Fitting a Nanobody to a Bosea Surface Antigen Domain Protein

How does a small antibody domain hold on to a surface that is oily in the middle and polar at the rim? That is the chemical problem here. The target is a surface antigen domain-containing protein from Bosea, and the site combines valines, phenylalanines and a tryptophan with a glutamine, an aspartate, a lysine and stretches of open backbone. A binder must cover the oily part with side chains of the right size and also satisfy the polar groups around it. The binder is a nanobody, a single antibody domain that makes contact mainly through three loops, CDR1, CDR2 and CDR3.

Both the structures and the outcomes below are computed, not measured, and whether any of these designs really binds is unknown.

Residues are numbered sequentially along each chain, not by an antibody scheme.

Target sequence: MPSRGSQKPSALSSLAAELGPEDLRRADGAMAVALDPQGNGASVSWDNPQSGSKGSFTPVGGPFLRSDEICRAFVAAVQTQTKPAKLQGMACRPSGGEWAVKDVKPWKG

Starting nanobody: EVQLVESGGGLVQAGGSLRLSCVASGIKLMSSFTAWYRQPPGNERDWVATIMMNFEFVADSVKGRFTVSRDNAKNTLYLQMNSLEPEDTATYYCWDYRANIWGQGTLVTVSS

Modelled complex:
């Protein structure tokens, strides 16, 4: 039986409903690399051979500060077994913390 | 063929204003995400501002002074630069996400 309150929804789950926990873990890892302020701004891909799902994150612009967090805008692509989806959004992390999507919306190509 | 052409650069005194334009052909900017970057003399290209479909962001160094906008009818991206400082001296480039192309750049020189 699933435990109450033990699973956090990824911000991606509302827009790519067919992603499972391992898909989301891989996507979150790729996002963190893509949005890293010390990175070169390149697109970062992820894939899950078990599910067949894959995607990428591409920063669109540089990092910026919002209150006590470092933020960056991105475009994401997700391809599941049913349909590709494209996302636009912003993620932030506190100093020493983890990236979290703050806002995300679908977009058409 | 997709092209981006910047214009509006020039010499301006500190405290002044300029409006840069980036005219696109071969793509519709309203269907993409577009950004302004700048390259100060002898330095790396730095991000300035991004316009997406639902979001607009600016770099901290220009927040409150620069505004990005788009005119869909003219297929043109704008950068309104106010309260210019000598540190804003750079060649300004526009970039389009979908086409992954850059314009040729327009030079802005801010004198003290």
């Amino acid at each position: 039986m699933p435990s109450r309150g033990s699973q956090k929804p990824s911000a991606l789950s509302s827009l790519a409903a067919e992603l499972g926990p391992e898909d989301l873990r891989r996507a979150d890892g790729a996002m963190a690399v893509a949005l890293d302020p010390q990175g070169n701004g390149a697109s970062v891909s992820w894939d899950n051979p078990q599910s067949g799902s894959k995607g990428s994150f591409t920063p669109v612009g540089g990092p910026f500060l919002r209150s006590d967090e470092i933020c960056r805008a991105f475009v994401a692509a997700v391809q599941t077994q049913t349909k590709p989806a494209k996302l636009q959004g912003m993620a932030c992390r506190p100093s020493g913390g983890e990236w979290a999507v703050k806002d995300v919306k679908p977009w058409k190509g | 063929e997709v092209q981006l052409v910047e214009s509006g650069g020039g010499l301006v005194q500190a405290g002044g204003s300029l409006r840069l334009s980036c005219v696109a052909s071969g793509i519709k900017l309203m269907s993409s995400f577009t950004a302004w970057y700048r390259q100060p003399p002898g330095n790396e290209r730095d991000w300035v501002a991004t316009i997406m479909m639902n979001f607009e962001f600016v770099a901290d160094s220009v927040k409150g002074r620069f505004t990005v906008s788009r005119d869909n009818a003219k297929n043109t991206l704008y950068l309104q630069m106010n309260s210019l400082e000598p540190e804003d001296t750079a060649t300004y480039y526009c970039w389009d996400y979908r086409a992954n192309i850059w314009g040729q750049g327009t030079l802005v020189t801010v004198s003290s």

What does the starting design do with this surface? In CDR1, binder F33 lies against target V75, Q88 and W107. In CDR2, T50 hydrogen-bonds through its side chain to the backbone of V60, M52 touches Q88, N54 hydrogen-bonds to Q88, and F55 and F57 cover more of the sheet. In CDR3, W95, Y97 and R98 reach V60, T58, V75, W107 and G109. From the framework, W47 and D60 hold the edge around G61, G62, F64 and L65.

What happens if all three loops change at once? The first design swaps S to H at position 31, F to I at position 57 and Y to H at position 97. S31 only grazes W107, F57 covers F64, A73 and M90, and Y97 touches T58, V75 and W107. Predicted binding is stronger, so this design becomes the incumbent. I57 keeps only F64, while F55 now reaches A73, G89 and M90; H97 keeps V75 and W107. Perhaps the smaller I57 leaves room for F55 to settle, though the three swaps cannot be separated.

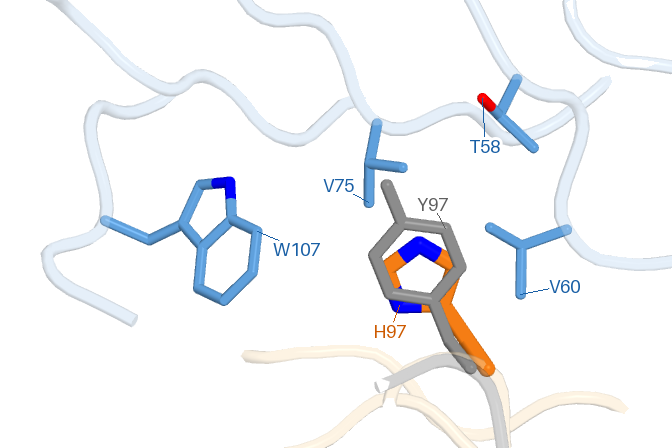
Y to H at position 97, near target T58, V60, V75 and W107, with the old side chain gray, the new one orange and the target's residues blue. The close-ups each come from a single predicted structure, whose polar contacts are dashed; only those that persist from model to model count as bonds in the text.

Could position 33 carry a positive charge? The next design swaps F to R there, and I to V at position 57. F33 touches V75, Q88 and W107; I57 touches F64. The result is a large predicted loss, and the incumbent stays. The model settles on no trustworthy placement, so there are no new contacts to read. A charge facing V75 and W107 is a plausible cause, but the pair was tested together.

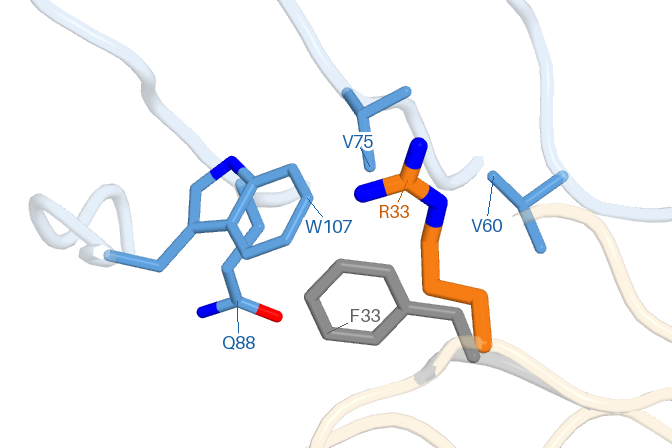
F to R at position 33, laid onto the earlier design's pose, near target V60, V75, Q88 and W107.

What does M52 contribute? In the incumbent it touches V60, A73 and Q88, and here a single swap takes M to N at position 52. The design scores far below the incumbent, which is kept. Again the predicted placement is too uncertain to interpret. Asparagine is shorter and more polar than methionine, so it probably covers V60 and A73 less well.

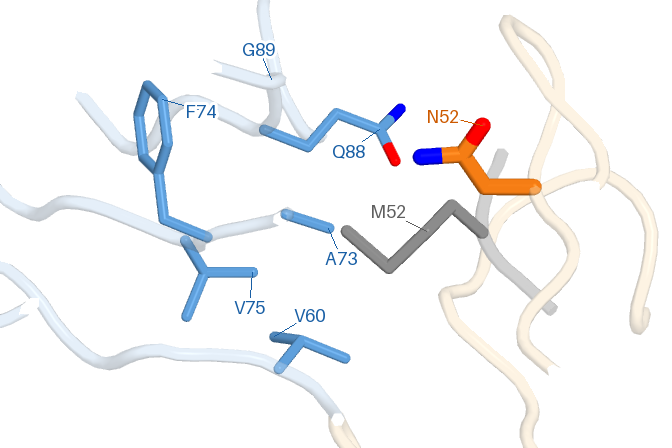
M to N at position 52, near target V60, A73, F74, V75, Q88 and G89.

Can bulk be moved from one loop to another? This design swaps F to G at position 33, N to S at position 54 and H to F at position 97. F33 touches V75, Q88 and W107, N54 hydrogen-bonds to Q88 and lies on K105, and H97 touches V75 and W107. By the score it is inferior, and the incumbent remains. G33 makes no lasting contact and S54 keeps only K105, although F97 adds V60 to its neighbours. The new phenylalanine may not make up for what the other two positions give away.

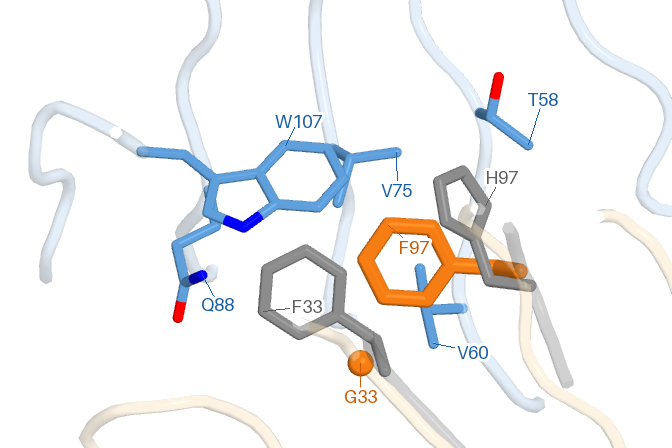
H to F at position 97 and F to G at position 33, near target T58, V60, V75, Q88 and W107.

Suppose position 33 keeps a ring but gains polarity. The swaps are F to H at position 33, which starts on V75, Q88 and W107, and I to L at position 57, which starts on F64. Predicted binding is much weaker, and the incumbent holds. Yet H33 keeps all three neighbours and adds a hydrogen bond to Q88, and L57 still touches F64. Elsewhere, M53 and N54 both lose their hydrogen bonds to Q88. The new bond may simply compete with the old ones.

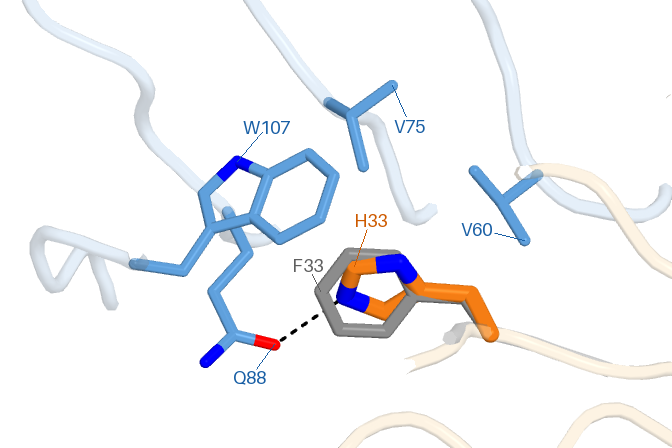
F to H at position 33, near target V60, V75, Q88 and W107.

And if the ring gives way to a branched aliphatic chain? F becomes I at position 33, N becomes E at position 54 and I becomes V at position 57. The old residues touch V75, Q88 and W107 from 33, Q88 and K105 from 54, and F64 from 57. The outcome is a predicted loss, so nothing is carried forward. I33 exchanges Q88 for V60, V57 stays on F64, and E54 stays on K105 without the hydrogen bond to Q88. That missing bond may matter, since E54's opposite charge to K105 brings no visible benefit.

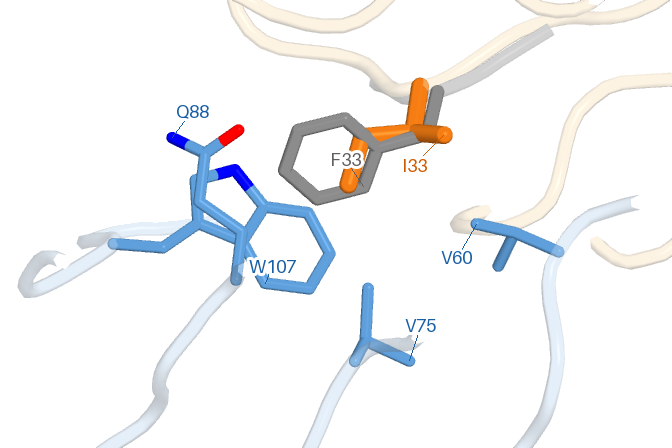
F to I at position 33, near target V60, V75, Q88 and W107.

How much can the rim be altered? This design swaps N to K at position 54, F to P at position 55 and R to M at position 98. N54 bonds to Q88 and touches K105, F55 covers A73, G89 and M90, and R98 hydrogen-bonds to the backbone of G109. It scores far below the incumbent, which stands. No reliable arrangement emerges. K54 would bring a positive charge towards K105, a likely source of repulsion, but any of the three swaps could be responsible.

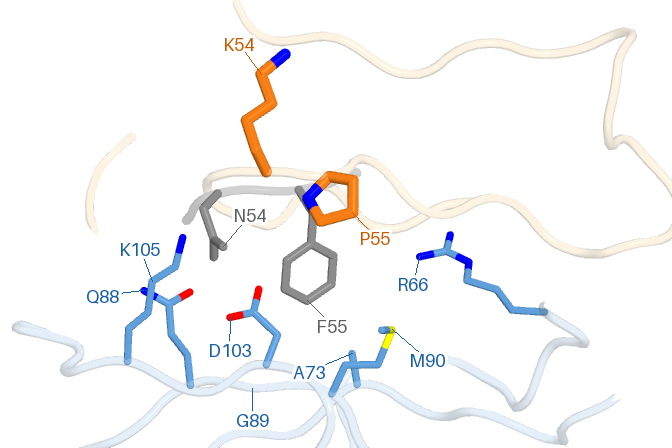
F to P at position 55 and N to K at position 54, near target R66, A73, Q88, G89, M90, D103 and K105.

What about acids in the middle of the site? The swaps are F to D at position 33, T to I at position 50 and F to D at position 55. F33 and F55 cover oily surface, while T50 touches V60 and bonds to its backbone. Predicted binding is sharply reduced, and the incumbent is unchanged. The computed pose cannot be trusted in detail. Two negative charges beside oily residues, and an isoleucine that cannot hydrogen-bond through its side chain, are all reasonable suspects.

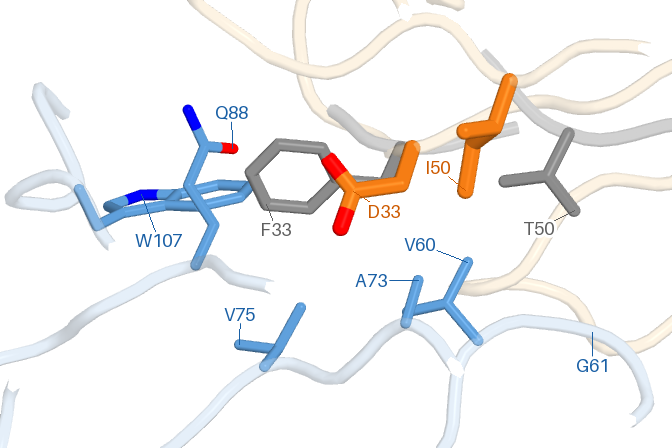
F to D at position 33 and T to I at position 50, near target V60, G61, A73, V75, Q88 and W107.

Would a larger ring in CDR1 allow a smaller residue in CDR2? F goes to W at position 33, from its place on V75, Q88 and W107, and F goes to V at position 55, from A73, G89 and M90. There is a large predicted loss, and the incumbent survives. The new arrangement is unresolved. Tryptophan may be too big for its place and valine too small to cover what F55 covered, but the design cannot say which counts more.

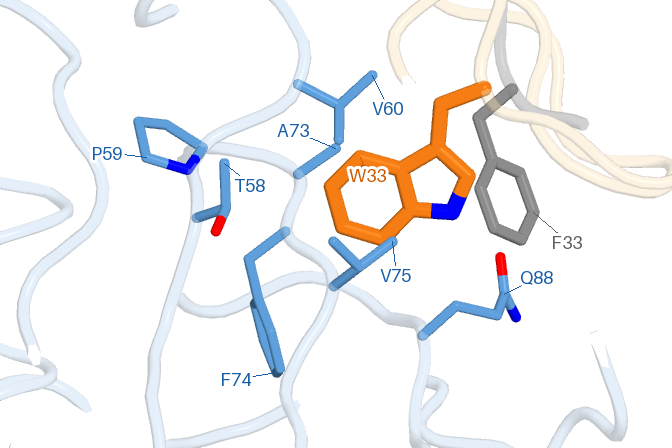
F to W at position 33, laid onto the earlier design's pose, near target T58, P59, V60, A73, F74, V75 and Q88.

Does position 33 accept a small, polar, uncharged residue? Here F becomes N at position 33, leaving V75, Q88 and W107, and I becomes V at position 57, on F64. This one scores above the incumbent and replaces it. N33 touches only V75, and V57 stays on F64. Meanwhile the backbone of H31 hydrogen-bonds to W107, and H97 regains T58. Relief of crowding in CDR1 is one possible reading, though the two swaps came together.

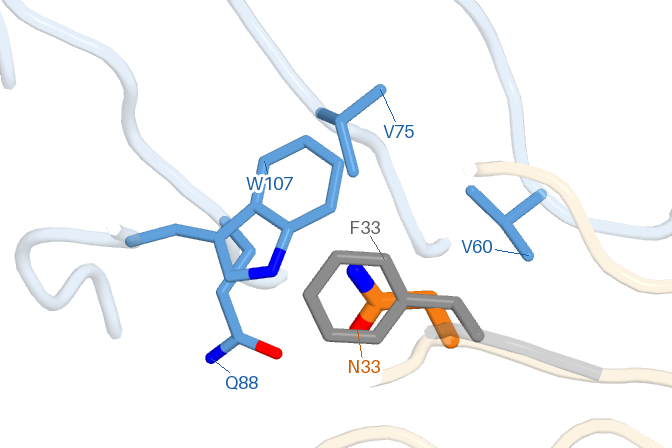
F to N at position 33, near target V60, V75, Q88 and W107.

Now that position 33 is asparagine, what would a compact, nonpolar residue do? A single swap takes N to P at position 33, where N33 touches only V75. Predicted binding is improved again, and P33 joins the incumbent. It touches V60, V75 and W107, the backbone of H31 now bonds to Q88, and M53 reaches K105. In exchange, N54 loses its bond to Q88 and W95 loses V60. Proline's small nonpolar ring probably suits these oily neighbours.

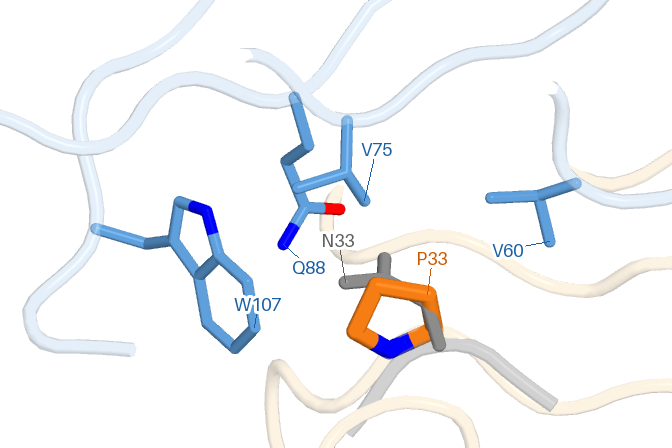
N to P at position 33, near target V60, V75, Q88 and W107.

Could more aromatic surface help? The swaps are P to F at position 33, T to Y at position 50 and F to Y at position 55. P33 touches V60, V75 and W107, T50 touches V60 and bonds to its backbone, and F55 covers A73, G89 and M90. By the score the design is far inferior, so the incumbent is kept. Its predicted placement is not dependable. Tyrosine is much larger than threonine, and crowding near V60 is a fair guess.

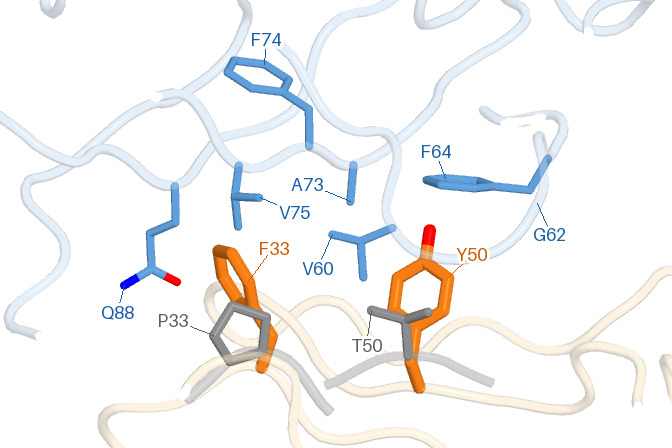
P to F at position 33 and T to Y at position 50, near target V60, G62, F64, A73, F74, V75 and Q88.

Is any mid-sized oily residue as good as proline? P to L at position 33, alone, puts that to the test against V60, V75 and W107. The predicted loss is large, and proline stays. L33 still has V75 and W107 and gains Q88, but it gives up V60, and the H31 backbone bond to Q88 disappears along with M53's contact with K105. Oiliness alone, then, does not seem to be enough; leucine's bulk may disturb the neighbouring contacts.

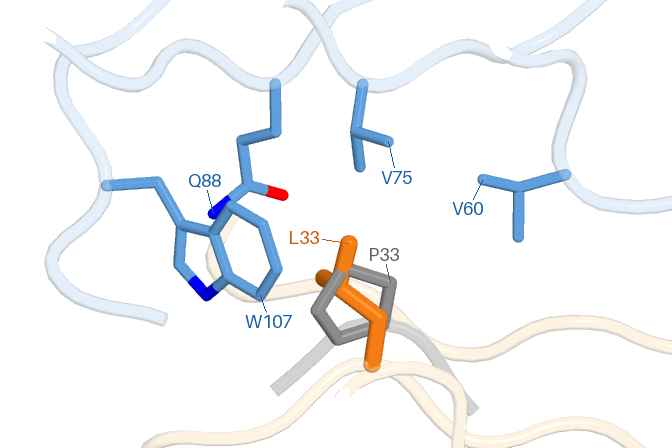
P to L at position 33, near target V60, V75, Q88 and W107.

Can the two methionines be replaced by other oily residues? This design swaps M to F at position 52, M to L at position 53 and R to Q at position 98. M52 touches V60, A73 and Q88; M53 touches Q88 and K105 and bonds to Q88 through its backbone; R98 touches G109 and bonds to its backbone. Predicted binding is far weaker, with no change of incumbent. F52 and L53 are left with Q88 alone, Q98 has no stable contact, and N54 loses both D103 and K105. The stiffer ring at 52 may fit less well than flexible methionine.

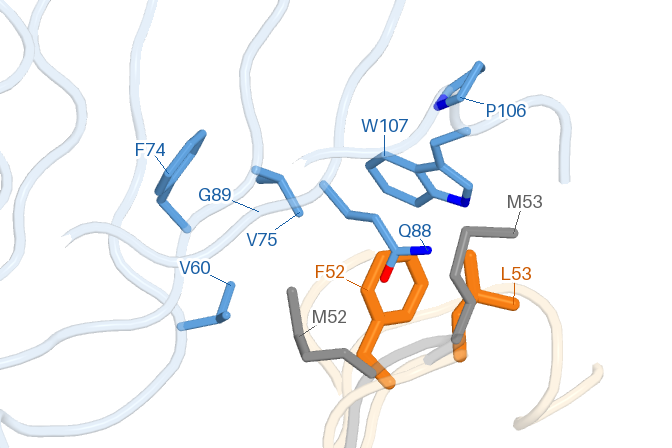
M to F at position 52 and M to L at position 53, near target V60, F74, V75, Q88, G89, P106 and W107.

What if the charge at position 98 is reversed? R becomes D, by itself, where R98 touches G109 and hydrogen-bonds to its backbone. The design scores below the incumbent, which remains. D98 touches W107 and G109 but no longer makes that bond, and the H31 backbone bond to Q88 is lost too. The shorter, oppositely charged side chain is probably a poorer partner for this spot.

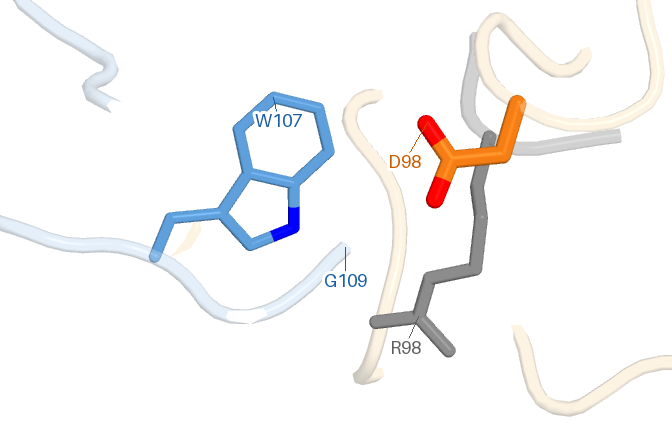
R to D at position 98, near target W107 and G109.

How much rests on one threonine? T to G at position 50 removes the side chain that touches V60 and bonds to its backbone. Predicted binding falls a long way, and T50 is retained. The model offers no firm pose to inspect. Glycine has no side chain to make either contact, which is probably the heart of the matter.

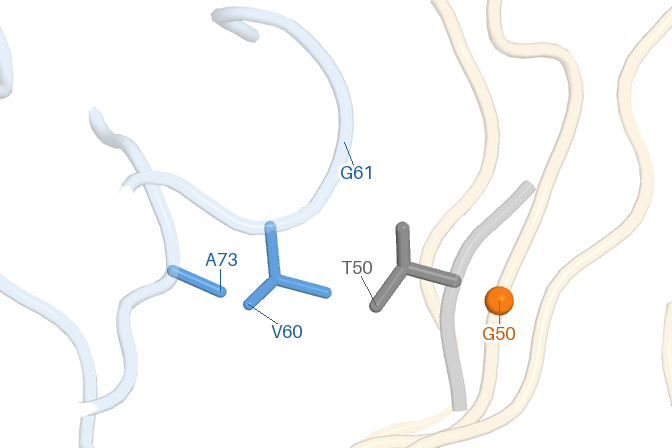
T to G at position 50, near target V60, G61 and A73.

Do two isoleucines do the work of a proline and a phenylalanine? P goes to I at position 33, from V60, V75 and W107, and F goes to I at position 55, from A73, G89 and M90. The design is far inferior by the score, and the incumbent is untouched. I33 exchanges V75 for Q88, and I55 merely brushes M90 and D103. Three hydrogen bonds also vanish: H31 to Q88, T50 to V60 and N54 to D103. Isoleucine lacks the flat aromatic face of F55, which may be part of the loss.

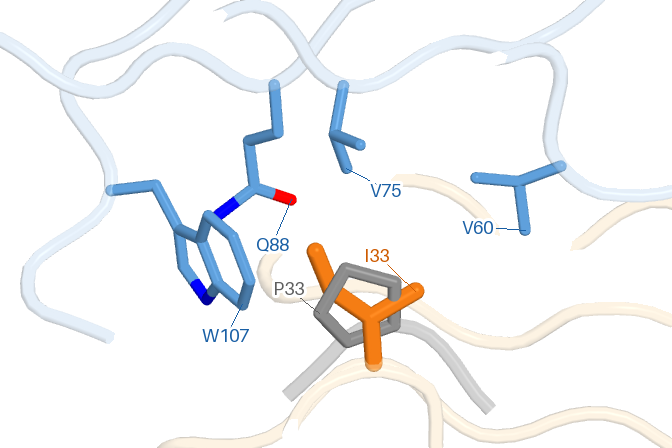
P to I at position 33, near target V60, V75, Q88 and W107.

Can a new polar contact pay for trimming CDR2? The swaps are S to N at position 32, M to V at position 52 and V to T at position 57. S32 hardly meets W107, M52 touches V60, A73 and Q88, and V57 touches F64. The answer is a large predicted loss, and the incumbent stays. N32 does hydrogen-bond to W107, and T57 keeps F64, but V52 loses Q88, T50 loses V60 entirely and N54 loses its bond to D103. The shorter V52 may be unable to support the loop as methionine does.

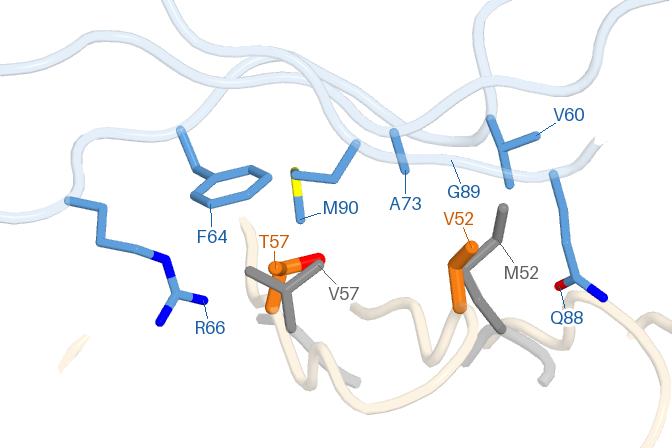
M to V at position 52 and V to T at position 57, near target V60, F64, R66, A73, Q88, G89 and M90.

Could another small polar residue stand in for T50? T becomes N at position 50, where T50 touches V60 and bonds to its backbone, and E becomes G at position 56, where E56 just grazes R66. Predicted binding is again far weaker, and neither swap is kept. N50 makes the same listed contacts as T50; G56 makes none that lasts, and the H31 backbone bond to Q88 is gone. The contacts do not really explain so large a drop.

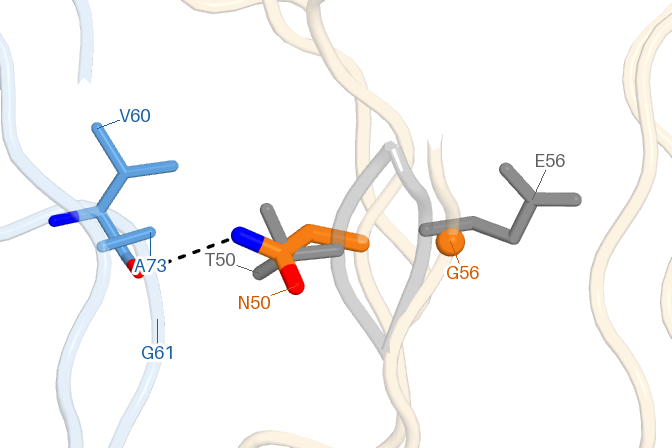
T to N at position 50 and E to G at position 56, near target V60, G61 and A73.

So which design stands at the end? It is the one that brought in P33, and it differs from the start by H31, P33, V57 and H97. Its predicted binding is far stronger than the starting design's.

Final nanobody: EVQLVESGGGLVQAGGSLRLSCVASGIKLMHSPTAWYRQPPGNERDWVATIMMNFEVVADSVKGRFTVSRDNAKNTLYLQMNSLEPEDTATYYCWDHRANIWGQGTLVTVSS

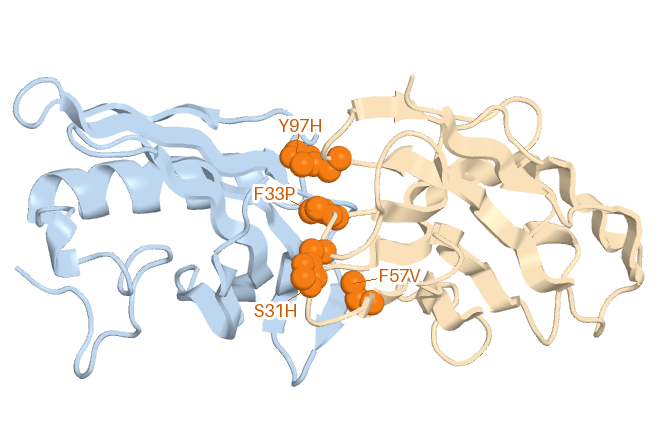
The whole final complex, with the target pale blue, the binder pale orange and the side chains that differ from the start as orange spheres.

What, then, does this target want from a binder? At position 33, beside V60, V75 and W107, the predictions favor a compact residue, proline over asparagine. Leucine alone fails there, and larger, charged or other aliphatic residues lose in the combinations tried. At position 50 they favor threonine, touching V60 and bonding to its backbone; glycine alone is costly, and no substitute tried in company does well.

At position 52 they favor methionine across V60, A73 and Q88. Asparagine alone is a clear loss, while phenylalanine and valine fail only in mixed company. At position 55 they favor phenylalanine over A73, G89 and M90, though every replacement came with other swaps. Position 98 favors arginine, bonded to the backbone of G109, over aspartate.

Other lessons are softer. Asparagine at 54, near D103 and K105, and methionine at 53 were never changed alone. Position 57 needs only a modest oily residue on F64, and valine serves. H31 and H97 arrived together in a better design, so their separate worth is unknown. W47 and D60, never altered, hold the edge at G61, G62, F64 and L65.

What to avoid, on these predictions, is charge or excess bulk at 33, loss of the threonine at 50, and a short polar residue at 52. A new contact is no guarantee either: H33 and N32 each gained a hydrogen bond in designs that scored far below the incumbent.